Q: What surface does the binder cover on this target, a PAS domain-containing protein from Pseudomonadota?

A: A largely hydrophobic face of beta strands and adjoining loops, against which the 68-residue minibinder lays two helices.

Q: Here is the target, possibly one domain of the full protein: MIADSAVAAVVTNPRLPDNPIVACNDAFVALTGYAQDEVIGRNCRFLSGADTEGAAIDTIRGALKAQRPVLVELFNYRKDGTGFRNAVMIAPIFGADGALDWYLGSQVAVEDAGVPRRDEATALIATLTDRQRAVLTGMAEGQLNKQIAFDLGLTERTVKMHRAAMLRALGARTAADAIRLAIEAGL

And the starting binder: MEEEEISEATKRILRKRARALAEVFVKVLEELGLLTESRSEAFERVADELFDSFVEAFLEARRRRRRR

Predicted starting complex, target first:
Amino acid sequence: MIADSAVAAVVTNPRLPDNPIVACNDAFVALTGYAQDEVIGRNCRFLSGADTEGAAIDTIRGALKAQRPVLVELFNYRKDGTGFRNAVMIAPIFGADGALDWYLGSQVAVEDAGVPRRDEATALIATLTDRQRAVLTGMAEGQLNKQIAFDLGLTERTVKMHRAAMLRALGARTAADAIRLAIEAGL
Amino acid sequence: MEEEEISEATKRILRKRARALAEVFVKVLEELGLLTESRSEAFERVADELFDSFVEAFLEARRRRRRR
Repeated sequence: MIADSAVAAVVTNPRLPDNPIVACNDAFVALTGYAQDEVIGRNCRFLSGADTEGAAIDTIRGALKAQRPVLVELFNYRKDGTGFRNAVMIAPIFGADGALDWYLGSQVAVEDAGVPRRDEATALIATLTDRQRAVLTGMAEGQLNKQIAFDLGLTERTVKMHRAAMLRALGARTAADAIRLAIEAGL
Repeated sequence: MEEEEISEATKRILRKRARALAEVFVKVLEELGLLTESRSEAFERVADELFDSFVEAFLEARRRRRRR
């Protein structure tokens, strides 16, 4: 249970013209709506469109030229034309001779409307009570409500109450949104 | 000093992404006949390398957001 299939992944071959995708997993297919045979042989830029941030594209291009890992968020498009914010991580893989052999890319859809920038995330988290912050921390660590309740000396019902209040305080619609805020704030 | 606090939650997320990607990559190597070690050994090595790369990427991204 190493990856719960929620993490989209691609492998590209920079030794081929235009660094094409040579493999992807089912999570990538689910995220983008493109079948595997529709993406093999193409450069990932096909996910870009009219609202994709030029600065993010430049950051990726610069990191690839420098053969360094990179994390950026940018607006991308599914096959059906719907947009999503893509939190992309890319890492180079070098061969025994030190030459670049592959790039590996990880994509996670993040909700644009519900997740503010890092500075705003830090400010929002600062508004939480100690109980609310403790619940958020446990959630971000993957703890169940029962585990959080045990650690805090509370009932599960009380944890659910704090969790609901925490979501309201953050303006978060889902637990996943709250966890993304915590990650952006460096929790 | 630059390594000051990547939260445990952040590390867990980066590790999860690194391991998912390592799984895909090791399958590619296996299908291409390029594995030089057991699949399990390759997976753990690649996952560790990717995790280190993702920590680097995360810290660089944080620095970019702090600059004008």

A: Each mutant is compared with the template, the best design so far. All structures and binding changes here are predicted, not measured.

Q: I'd welcome your opinion on whether F25M with L50Y pushes affinity up or down.

A: Far down, by prediction. The binder's Phe25 rests on target Val11, Ile93, Trp102 and Leu104, and its Leu50 on Leu104. The mutant has no reliable placement, so new contacts are unknown. Losing one ring and adding another may spoil this hydrophobic fit. The starting design remains the template.

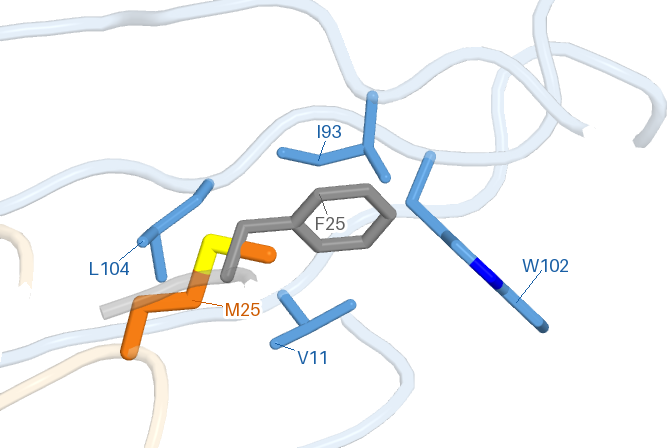
F25M beside target Val11, Ile93, Trp102 and Leu104, with the old side chain gray, the new orange and target residues blue. In every panel, a dashed line is a polar contact in that particular model; some don't hold up in repeat predictions, and the text doesn't count them.

Q: Would the A20E, F43L, R65A mutant be a stronger or weaker candidate?

A: Weaker, the prediction suggests, so the template stays. Binder Glu20 touches target Val7 as alanine does, but the binder shifts, bringing its Val28 against target Ala23. Positions 43 and 65 make no lasting contact either way. A charge beside nonpolar Val7 may be unwelcome, though that isn't isolated.

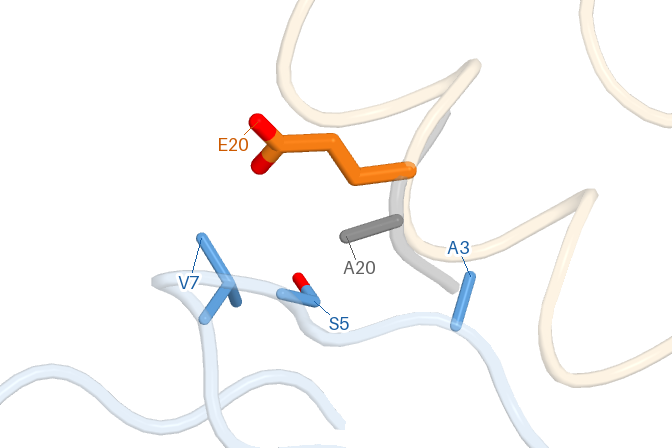
A20E near target Ala3, Ser5 and Val7.

Q: Do K16R and A20S render the binder less effective?

A: No, it is predicted to be more effective. Both positions keep touching target Val7 and add hydrogen bonds to the target backbone, Arg16 at Ser5 and Ser20 at Val7. Binder Phe54 also gains target Ser106. Polar groups pairing with an exposed loop backbone plausibly explain the gain. This becomes the template.

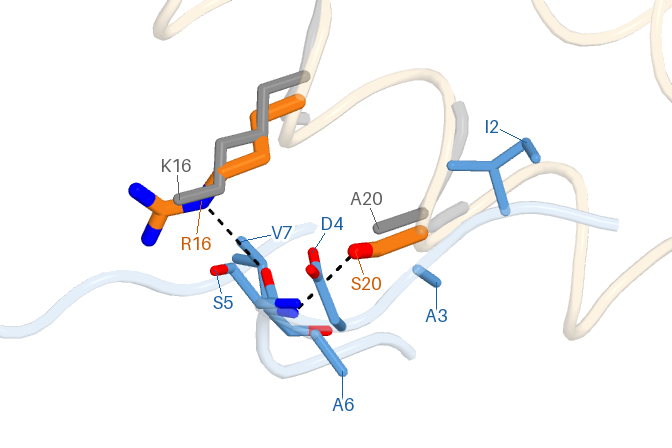
K16R and A20S along target residues Ile2 to Val7.

Q: So if I introduce F43L, L50Y and R64Y, does binding go down?

A: Yes, predicted binding drops steeply, and no dependable arrangement emerges. In the template, which stays, Leu50 touches target Leu104, while Arg64 meets target Thr59 and hydrogen-bonds to the Leu71 backbone. Both mutants with L50Y fare badly, hinting that tyrosine is too bulky there, though it never appears alone.

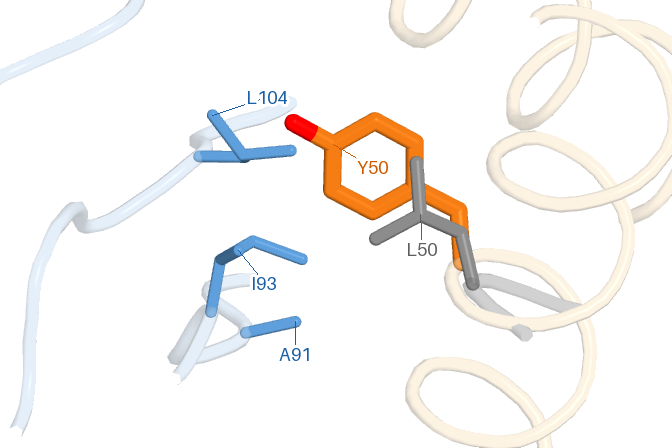
L50Y, laid onto the template's pose, near target Ala91, Ile93 and Leu104.

Q: If we introduced M1S and A57V, should we expect improvement?

A: No, expect a large decline, with no trustworthy model of the complex. Binder Met1 is outside the interface, whereas Ala57 nestles against target Pro69, Val70 and Leu71. Branched valine may not fit there. Neither mutation is kept.

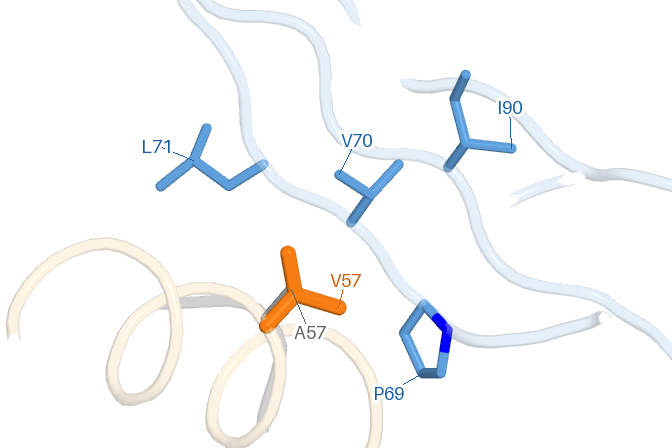
A57V, laid onto the template's pose, near target Pro69, Val70, Leu71 and Ile90.

Q: Which way would L50A with A57V push affinity?

A: Sharply down in the prediction, so the template holds. Binder Ala50 no longer reaches target Leu104. Val57 keeps alanine's neighbors, but the binder moves: its Glu56 leaves target Pro69, and its Arg64 loses the bond to Leu71. Lost packing at 50 and crowding at 57 could both contribute.

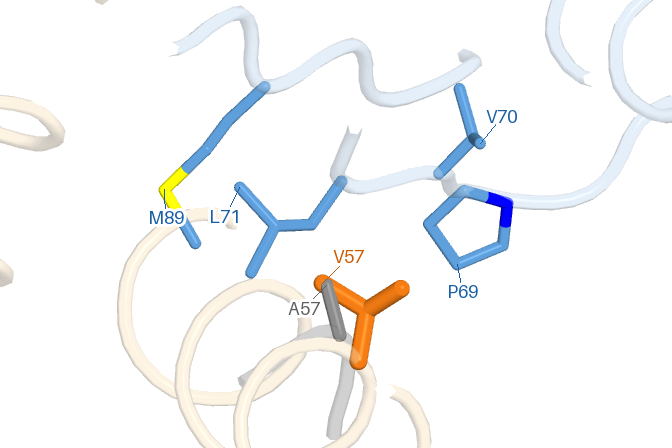
A57V near target Pro69, Val70, Leu71 and Met89, with the old binder laid onto the new pose.

Q: Is a mutant with L21A, F25Y and L32R a stronger or weaker candidate?

A: Stronger, as modelled. Binder Ala21 keeps target Leu104 but gives up Ala9 and Gly105. Tyr25 retains target Ile93, Trp102 and Leu104 while releasing Val11, and Arg32 lies against Trp102 as leucine does. Binder Val24 trades target Ala9 for Val11 and Ala23, and binder Val28 also reaches Val11. Less bulk at 21 may let the helix settle differently, but the credit belongs to the trio, which forms the new template.

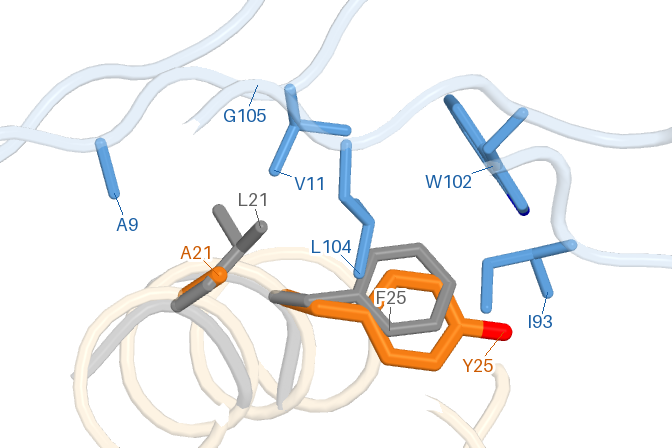
L21A and F25Y near target Ala9, Val11, Ile93, Trp102 and Leu104, with the old binder laid onto the new pose.

Q: Do R16Y, F58L and R65H make the binder less effective?

A: No, about equally effective by prediction, and the template stands. Binder Arg16 now only leans on target Val7, and tyrosine just grazes Ile2 and Val7. Leu58 preserves phenylalanine's contact with target Leu71, suggesting that another sizeable hydrophobe can serve. Position 65 stays uninvolved.

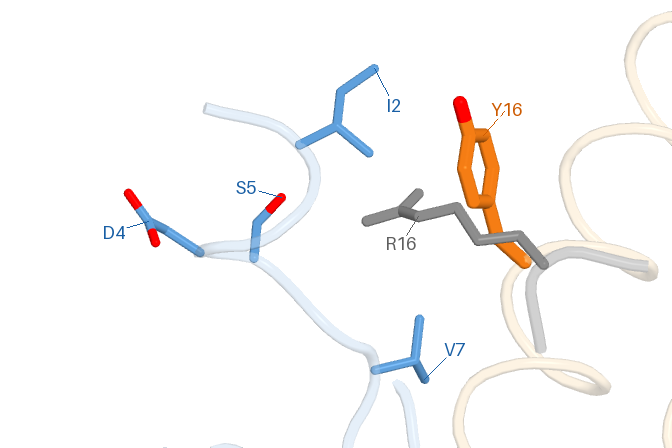
R16Y near target Ile2, Asp4, Ser5 and Val7.

Q: If I introduce T10V, I13W and A57Y, does binding go down?

A: Yes, computed binding falls heavily, and none is kept. Binder position 10 makes no contact, and Trp13 gains target Val108, but Tyr57 holds only Pro69, losing Val70 and Leu71. The binder shifts, again parting its Glu56 from target Pro69 and its Arg64 from Leu71. As with valine, the likely trouble is limited room at 57.

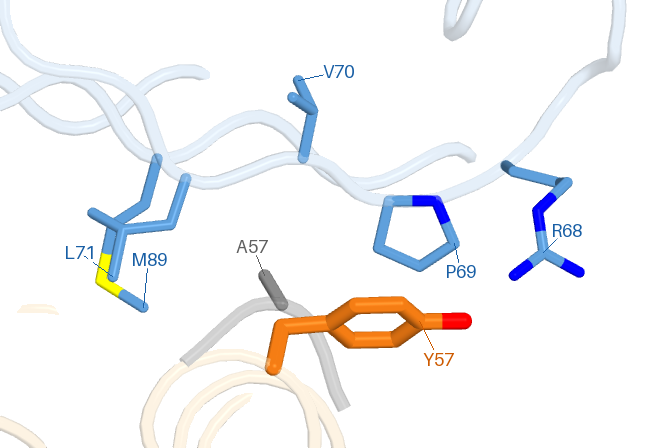
A57Y near target Arg68, Pro69, Val70, Leu71 and Met89.

Q: Should we expect Y25R with F58A to improve the binder?

A: No, expect a large decline, leaving the template in place. Binder Arg25 still meets target Ile93, Trp102 and Leu104, but puts a charge where a ring suits the nonpolar surroundings. Ala58 only brushes target Leu71 and Met89, and binder Val28 loses target Val11. Either mutation could be responsible.

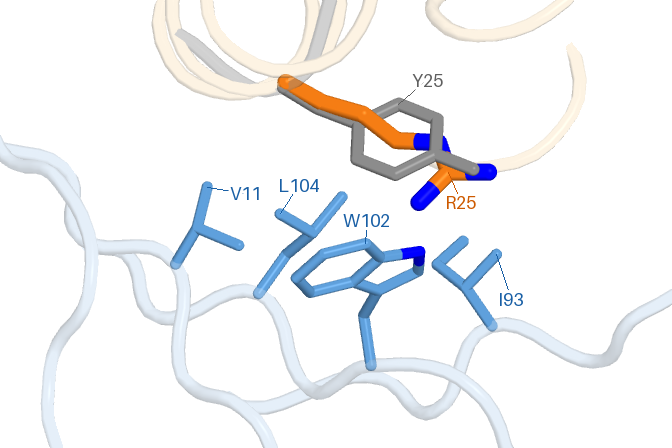
Y25R beside target Val11, Ile93, Trp102 and Leu104.

Q: What is your view of L14F with R65A: affinity up or down?

A: Down, as predicted, so both are dropped. Binder Phe14 touches target Met89 just as leucine does, and neither residue at 65 has a steady partner. The contacts don't explain this loss.

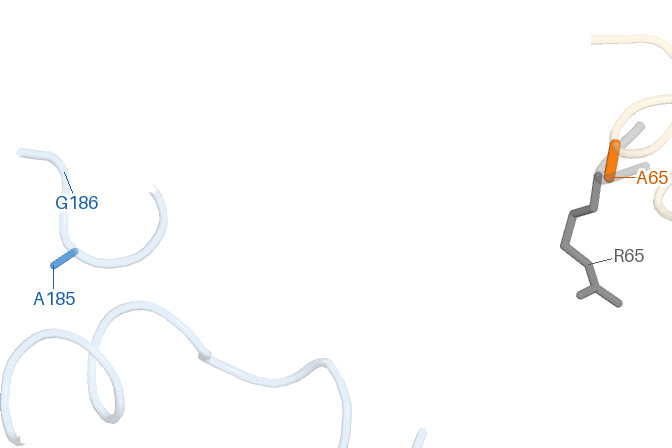
R65A with target Ala185 and Gly186.

Q: Would A21V, V28S and R65Q give a stronger or weaker candidate?

A: Much weaker, the model indicates, and the template remains. Binder Val21 adds target Ala9 and Ser106 to Leu104, but Ser28 gives up valine's hold on target Val11 and Trp102, scarcely reaching Ala23. Position 65 stays free. Lost hydrophobic cover at 28 is a plausible cause, as is renewed bulk at 21.

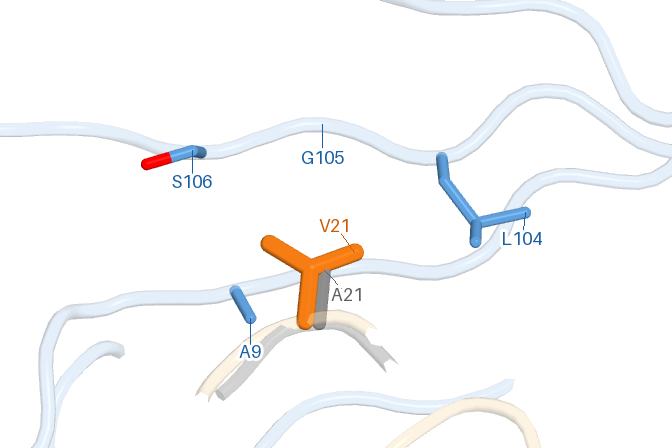
A21V near target Ala9, Leu104, Gly105 and Ser106.

Q: Do I13M and S53E leave the binder less effective?

A: No, predicted binding is about equal, so the template is unchanged. Binder position 13 has no steady partner either way. The longer Glu53 keeps serine's contact with target Pro69 and adds Ala91, with no evident benefit.

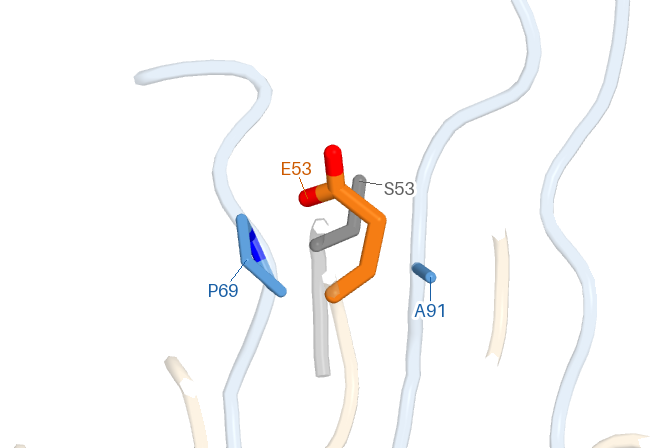
S53E beside target Pro69 and Ala91.

Q: And if I introduce S20A and F58Q, does binding go down?

A: Yes, it is predicted to drop greatly, and both are discarded. Without a hydroxyl, binder Ala20 still touches target Val7 but loses the bond to its backbone. Polar Gln58 hardly reaches target Leu71. The binder shifts, and its Arg16 leaves Val7. Loosened holds on both helices may add up.

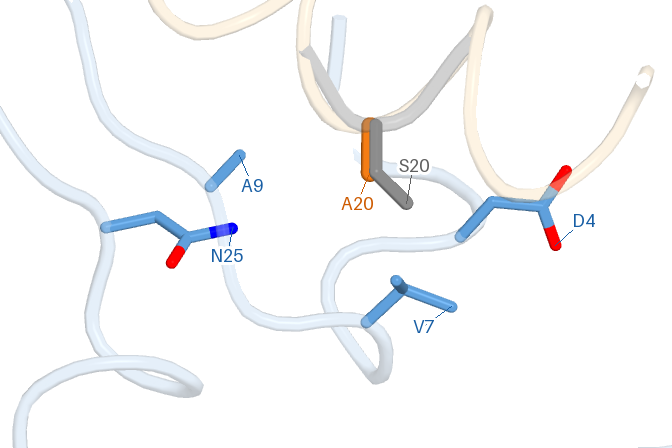
S20A near target Asp4, Val7, Ala9 and Asn25, with the old binder laid onto the new pose.

Q: With R12D, I13A and A61N, should we expect improvement?

A: No, expect no meaningful change, so the template stays. Binder positions 12 and 13 remain outside the interface, and Asn61 touches target Leu71 as alanine does. Binder Arg16 loses target Val7 at little apparent cost.

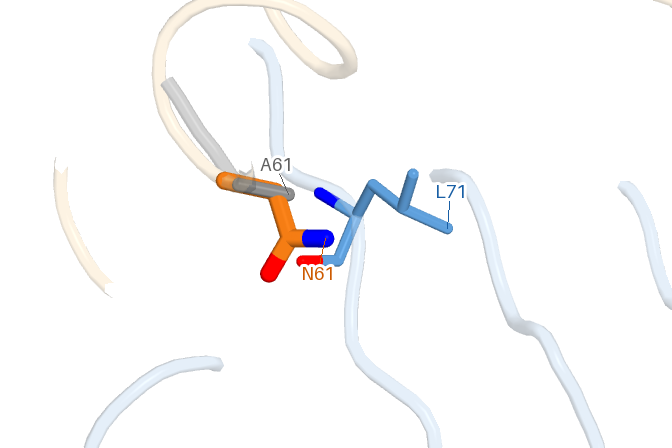
A61N beside target Leu71.

Q: Which design is best overall?

A: The one carrying K16R, A20S, L21A, F25Y and L32R, predicted to bind far better than the start, with a confidently modelled interface: MEEEEISEATKRILRRRARSAAEVYVKVLEERGLLTESRSEAFERVADELFDSFVEAFLEARRRRRRR

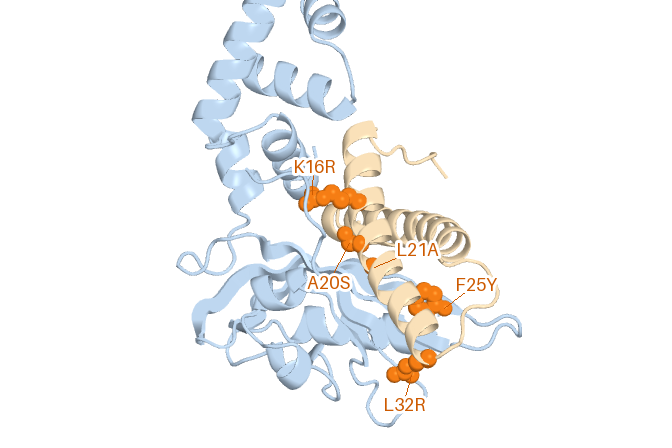
The final complex, with the target pale blue, the binder pale orange and side chains that differ from the start as orange spheres.

Q: What does this target want from a binder?

A: The predictions favor a close hydrophobic fit with polar groups reaching the target backbone, though mutations come in groups and individual roles are inferred.

On the binder's first helix, they favor serine at 20 bonding to target Val7, alanine at 21, an aromatic ring at 25 against target Ile93, Trp102 and Leu104, and valine at 28 over Val11 and Trp102, with arginine at 32 alongside. Binder Arg17, never varied, hydrogen-bonds to target Ala87 and Ser106.

On the second helix, they favor leucine at 50 against target Leu104, tiny alanine at 57 against Pro69 to Leu71, and phenylalanine or leucine at 58 on Leu71. Also unvaried are binder Phe54, on target Met89, and binder Glu56, salt-bridged to target Arg68.

Binder positions 12, 13, 16, 53 and 61 look more tolerant. The predictions argue against enlarging 57, putting tyrosine or alanine at 50, placing charge at 20 or 25, and making 28 or 58 small or polar.